Mutations in an antibody Fv directed at an Hsp20/alpha crystallin family protein

The target was an Hsp20/alpha crystallin family protein from Phycisphaerae: MPIETASEGLFGHLGRGAGKMTDPLQKGFVVYSSDTWTPNVNLYETPASYFVCVDLAGVDKEKIDVEVVNQRLTLKGSRLVPSPDFPDVPGESDPAQKRARVHLMEIDHGPFSRVVELPPDANRDGIVANYRQGMLWIEIPRT

The starting Fv, numbered sequentially along each chain, was: VH: EVQLQQSGAELVKPGASVKLSCTASGFTFTNYIMHWVKQRPEQGLEWIGRITPSNGATRYDPKFQGKATITADTSSNSAYLQVSSLTSEDTAVYYCARHYFLDTYFDYWGQGTSVTVSS VL: DIQMTQTTSSLSASLGDRVTISCRASQDILGFLNWYQQKPDGTVKLLIYYADDLYSGVPSRFSGSGSGTDYSLTISNLEQEDVATYFCQQHFGGIWTFGGGTKLEIK

All structures and effects reported here were predicted by a structural model and, though plausible, were not checked by experiment.

The first round tested light L30Q, which was predicted to diminish binding. In CDR-L1 of the parent sequence, the leucine only grazed target F51. The glutamine variant could not be placed reliably on the target, so its contacts were unknown, but a polar amide may have been a poorer neighbor for the phenyl ring.

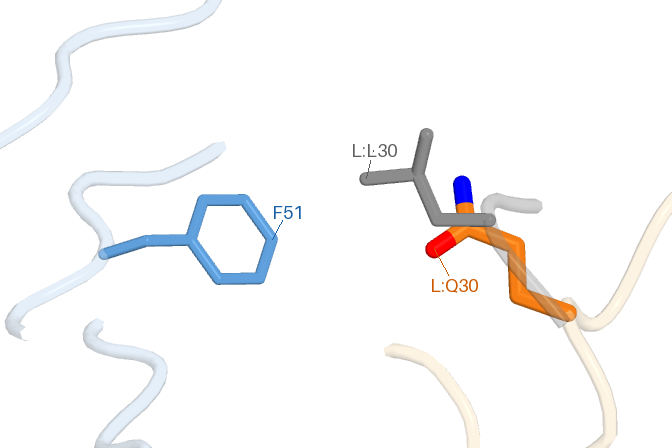
Light L30Q beside target F51, with the old side chain in gray, the new one in orange and the target in blue. These views use one predicted model apiece and draw its polar contacts as dashes; a bond that most other predictions lack is treated as absent in the text.

In round 2, heavy L102I was also predicted to diminish binding. This CDR-H3 leucine rested against target K61 and I64, and its backbone hydrogen-bonded to that of target Y131. Isoleucine gave no dependable bound structure. Because the two residues are equal in size and similarly hydrophobic, the result suggested a sensitivity to shape.

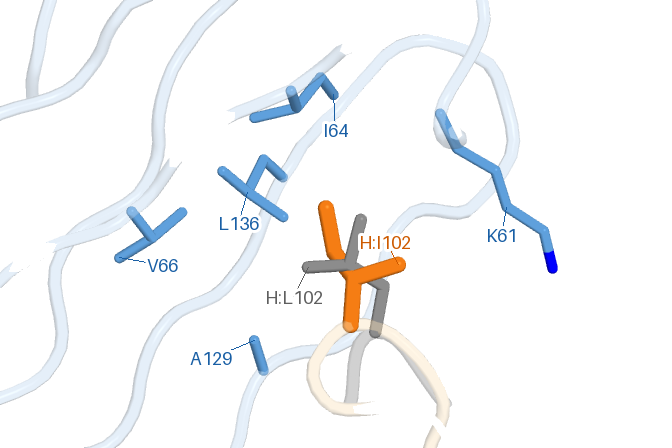
Heavy L102I with target K61, I64, V66, A129 and L136.

Heavy L102V, in round 3, left predicted binding essentially unchanged. Valine preserved the leucine's contacts, including the backbone hydrogen bond, and also lay against target Y131 and L136, with no net benefit. Since valine and isoleucine both branch at the beta carbon, branching alone could not explain the previous result. Leucine was retained.

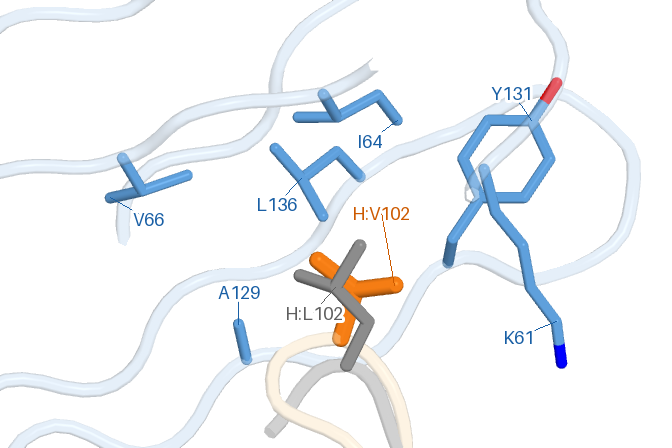
Heavy L102V with target K61, I64, Y131 and L136 among the surrounding residues.

Round 4 introduced heavy F101Y, and this mutation was predicted to boost binding. The CDR-H3 phenylalanine had only brushed target I64 and A129. Tyrosine hydrogen-bonded to the backbone of target I64 and V66 and packed against V66, which heavy L102 now reached as well. The added hydroxyl probably anchored a loosely held ring to this target strand. The variant became the parent sequence.

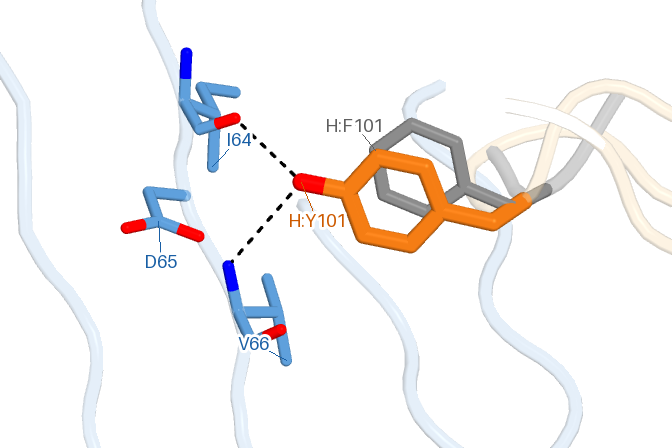
Heavy F101Y beside target I64, D65 and V66.

Heavy L102F followed in round 5 and was predicted to diminish binding sharply. Leucine had been lodged against target K61, I64 and V66, whereas the phenylalanine variant had no trustworthy placement. A rigid aromatic ring may have been too bulky for a position held close to target Y131 by backbone pairing.

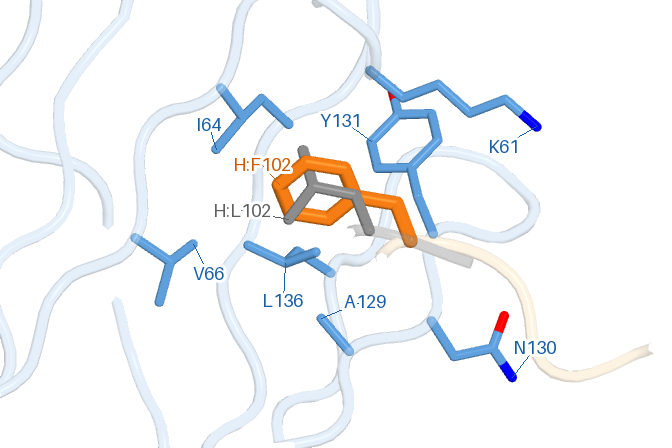
Heavy L102F amid target K61, I64, V66, A129, N130, Y131 and L136.

For heavy N31R, in round 6, the prediction was a boost in binding. The asparagine, in CDR-H1, had made no lasting contact with the target. Arginine formed a salt bridge with target D65 and hydrogen bonds to the backbone of target E62 and I64, while light F92 gained contact with target A48. Its length and positive charge apparently let it engage an acidic stretch beyond the reach of asparagine. The mutation joined heavy F101Y in the parent sequence.

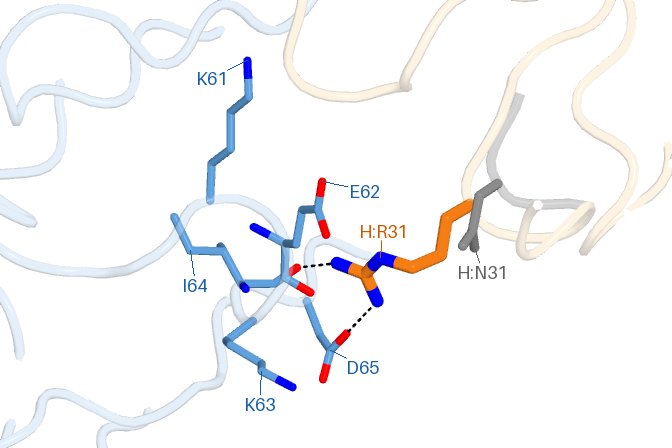
Heavy N31R alongside target residues K61 through D65.

In round 7, heavy Y100W was predicted to diminish binding greatly. The CDR-H3 tyrosine had lain against target loop residues K61 and E62 and hydrogen-bonded to the K61 backbone. Tryptophan kept the packing but not the bond. Hydrogen bonds from heavy R50 to the target D125 backbone and from heavy Y101 to the target V66 backbone also disappeared, suggesting that the larger ring, lacking the hydroxyl, unsettled the wider interface.

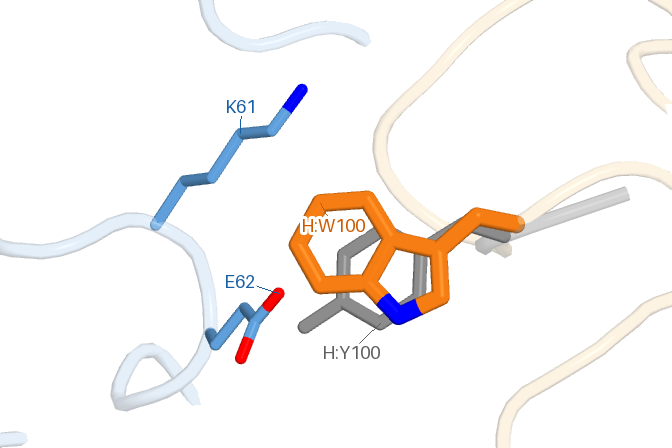
Heavy Y100W next to target K61 and E62.

Predicted binding diminished with heavy R59T in round 8. This CDR-H2 arginine had leaned on target G126, and threonine instead hydrogen-bonded to the backbone of target D125. Light D52 gained a salt bridge to target R132, but heavy R50 lost its own bond to D125, and light F32 and F92 lost their packing against target F51 and A48, respectively. The new polar contacts seemingly did not offset these losses.

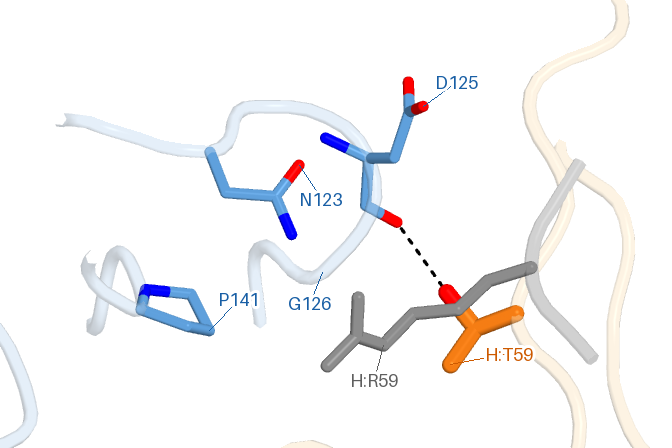
Heavy R59T with target N123, D125, G126 and P141.

Round 9 tested heavy L102Q, which was predicted to diminish binding severely. Leucine had contacted target I64 and V66 and paired with the Y131 backbone, but no reliable complex emerged for glutamine. An amide would probably give up water among these nonpolar side chains without finding replacement partners. Taken together, the substitutions here pointed to a need for a compact aliphatic residue of suitable shape.

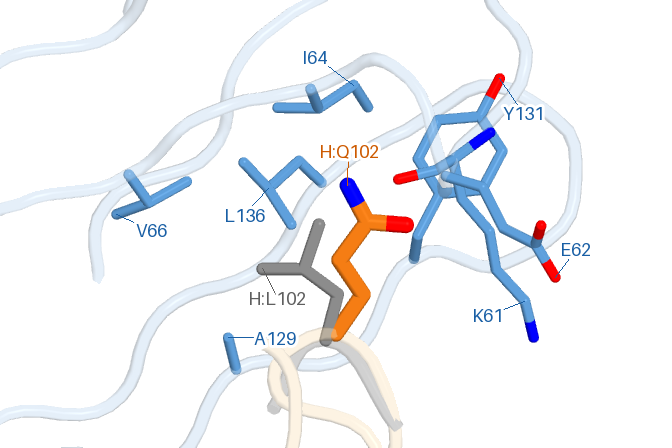
Heavy L102Q laid onto the pose of the parent sequence, with target residues including I64, V66, Y131 and L136.

Light H91Y, the mutation in round 10, was predicted to boost binding. The CDR-L3 histidine had made only glancing contact with target V128 and E139. Tyrosine settled against V128, and heavy R59 gained packing with target D125. The larger, more hydrophobic ring likely covered the valine on this strand more effectively. The mutation was carried into the parent sequence.

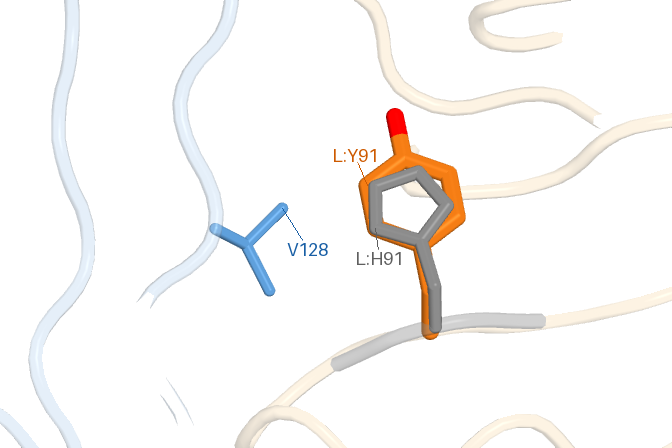
Light H91Y beside target V128.

In round 11, heavy T104P made little difference to predicted binding. The CDR-H3 threonine had rested on target N130, and proline touched both N130 and V128. Heavy D103 gained packing against target K61, while heavy L102 lost it against target V66. These shifts may have cancelled out, and threonine stayed in the parent sequence.

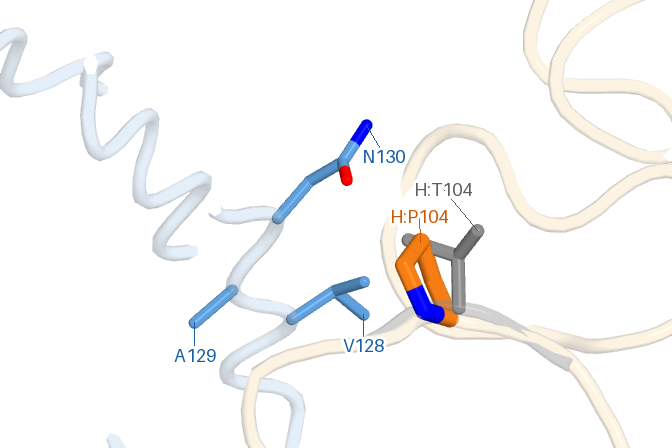
Heavy T104P with target V128, A129 and N130.

At the same position, heavy T104N was predicted in round 12 to diminish binding substantially. Asparagine exchanged the packing against target N130 for a hydrogen bond to it, and heavy R59 lost contact with target D125. As threonine and proline both packed there and fared alike, close nonpolar contact seemed more valuable than a hydrogen bond that had to compete with water.

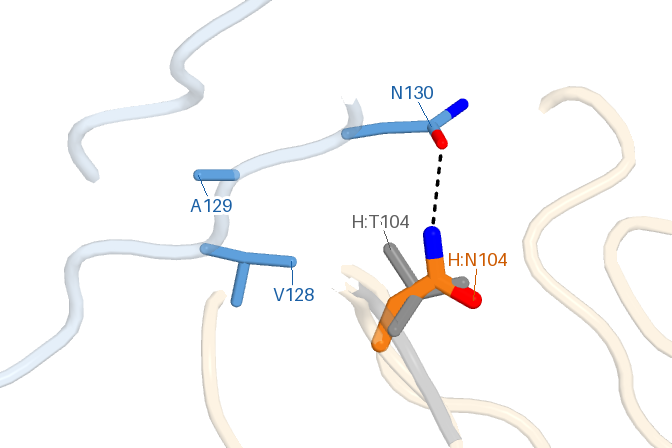
Heavy T104N facing target V128, A129 and N130.

Round 13 brought heavy Y101L, for which predicted binding was greatly diminished. Leucine only skimmed target A129, giving up the tyrosine's hydrogen bonds to the target I64 and V66 backbone and its packing against V66. Like the comparison with phenylalanine, this implied that hydrophobicity was not enough and that the ring served to position a hydroxyl at the strand.

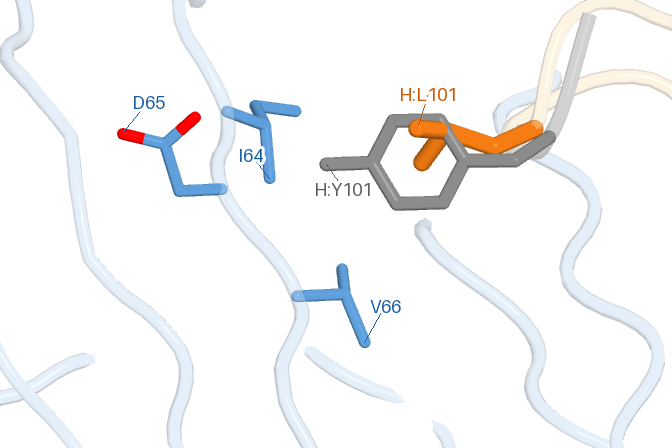
Heavy Y101L near target I64, D65 and V66.

With light L30I in round 14, binding was predicted to stay about level. Isoleucine sat more fully against target F51 than leucine had, although heavy R59 lost its packing with target D125. Set beside the glutamine result, this suggested that nonpolar character mattered more here than exact shape. The mutation was not adopted.

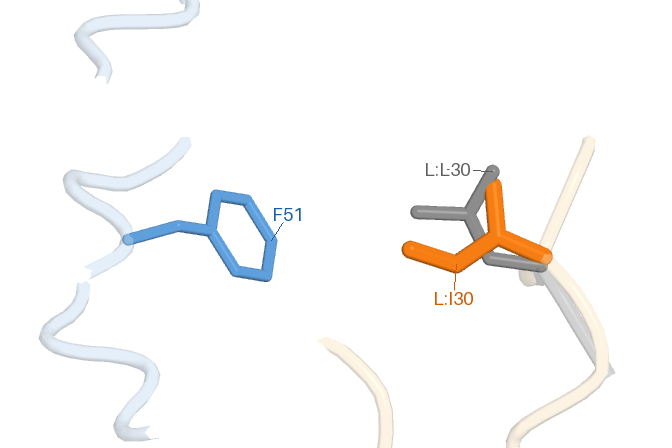
Light L30I beside target F51.

In round 15, heavy R59A was predicted to diminish binding. Arginine had lain along target D125 and G126, whereas alanine scarcely reached D125. Both shorter replacements had thus fared worse, consistent with a long side chain being useful for covering this target loop.

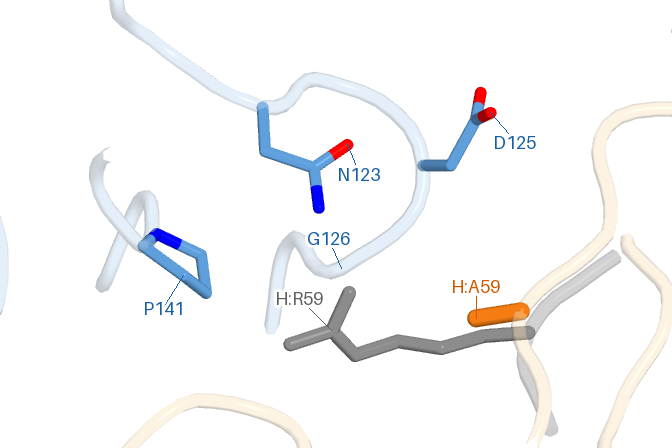
Heavy R59A with target N123, D125, G126 and P141.

The best design overall carried heavy N31R + heavy F101Y + light H91Y. Together these mutations were predicted to boost binding greatly over the starting Fv, and the interface was modelled with confidence.

Its sequence was: VH: EVQLQQSGAELVKPGASVKLSCTASGFTFTRYIMHWVKQRPEQGLEWIGRITPSNGATRYDPKFQGKATITADTSSNSAYLQVSSLTSEDTAVYYCARHYYLDTYFDYWGQGTSVTVSS VL: DIQMTQTTSSLSASLGDRVTISCRASQDILGFLNWYQQKPDGTVKLLIYYADDLYSGVPSRFSGSGSGTDYSLTISNLEQEDVATYFCQQYFGGIWTFGGGTKLEIK

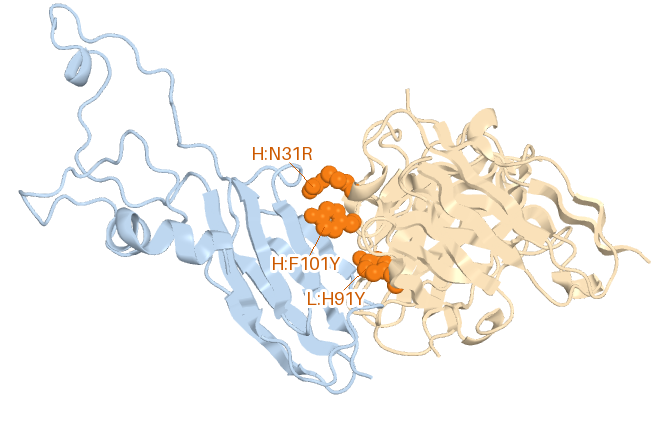
The whole final complex, with the target in pale blue, the Fv in pale orange and side chains differing from the start as orange spheres.

The predictions favored a binder that engaged the target segment from K61 to V66 through both its backbone and its side chains. Tyrosines at heavy 100 and 101 supplied hydrogen bonds to that backbone, arginine at heavy 31 paired with target D65, and heavy D103 paired with target K61. Heavy 102 was best served by leucine or valine, packed against target I64 with its backbone bonded to target Y131.

Elsewhere, the predictions favored close packing: tyrosine at light 91 against target V128, threonine or proline at heavy 104 against target N130, a long arginine at heavy 59 over target D125 and G126, and an aliphatic residue at light 30 near target F51. Heavy R50 and light F32, Y50, F92, G93 and W96 also contacted the target in the final model, but were never varied. The changes to avoid were larger rings at heavy 100 or 102, isoleucine at heavy 102, loss of the tyrosine at heavy 101, shortening of heavy 59, and polar amides at light 30, heavy 102 or heavy 104.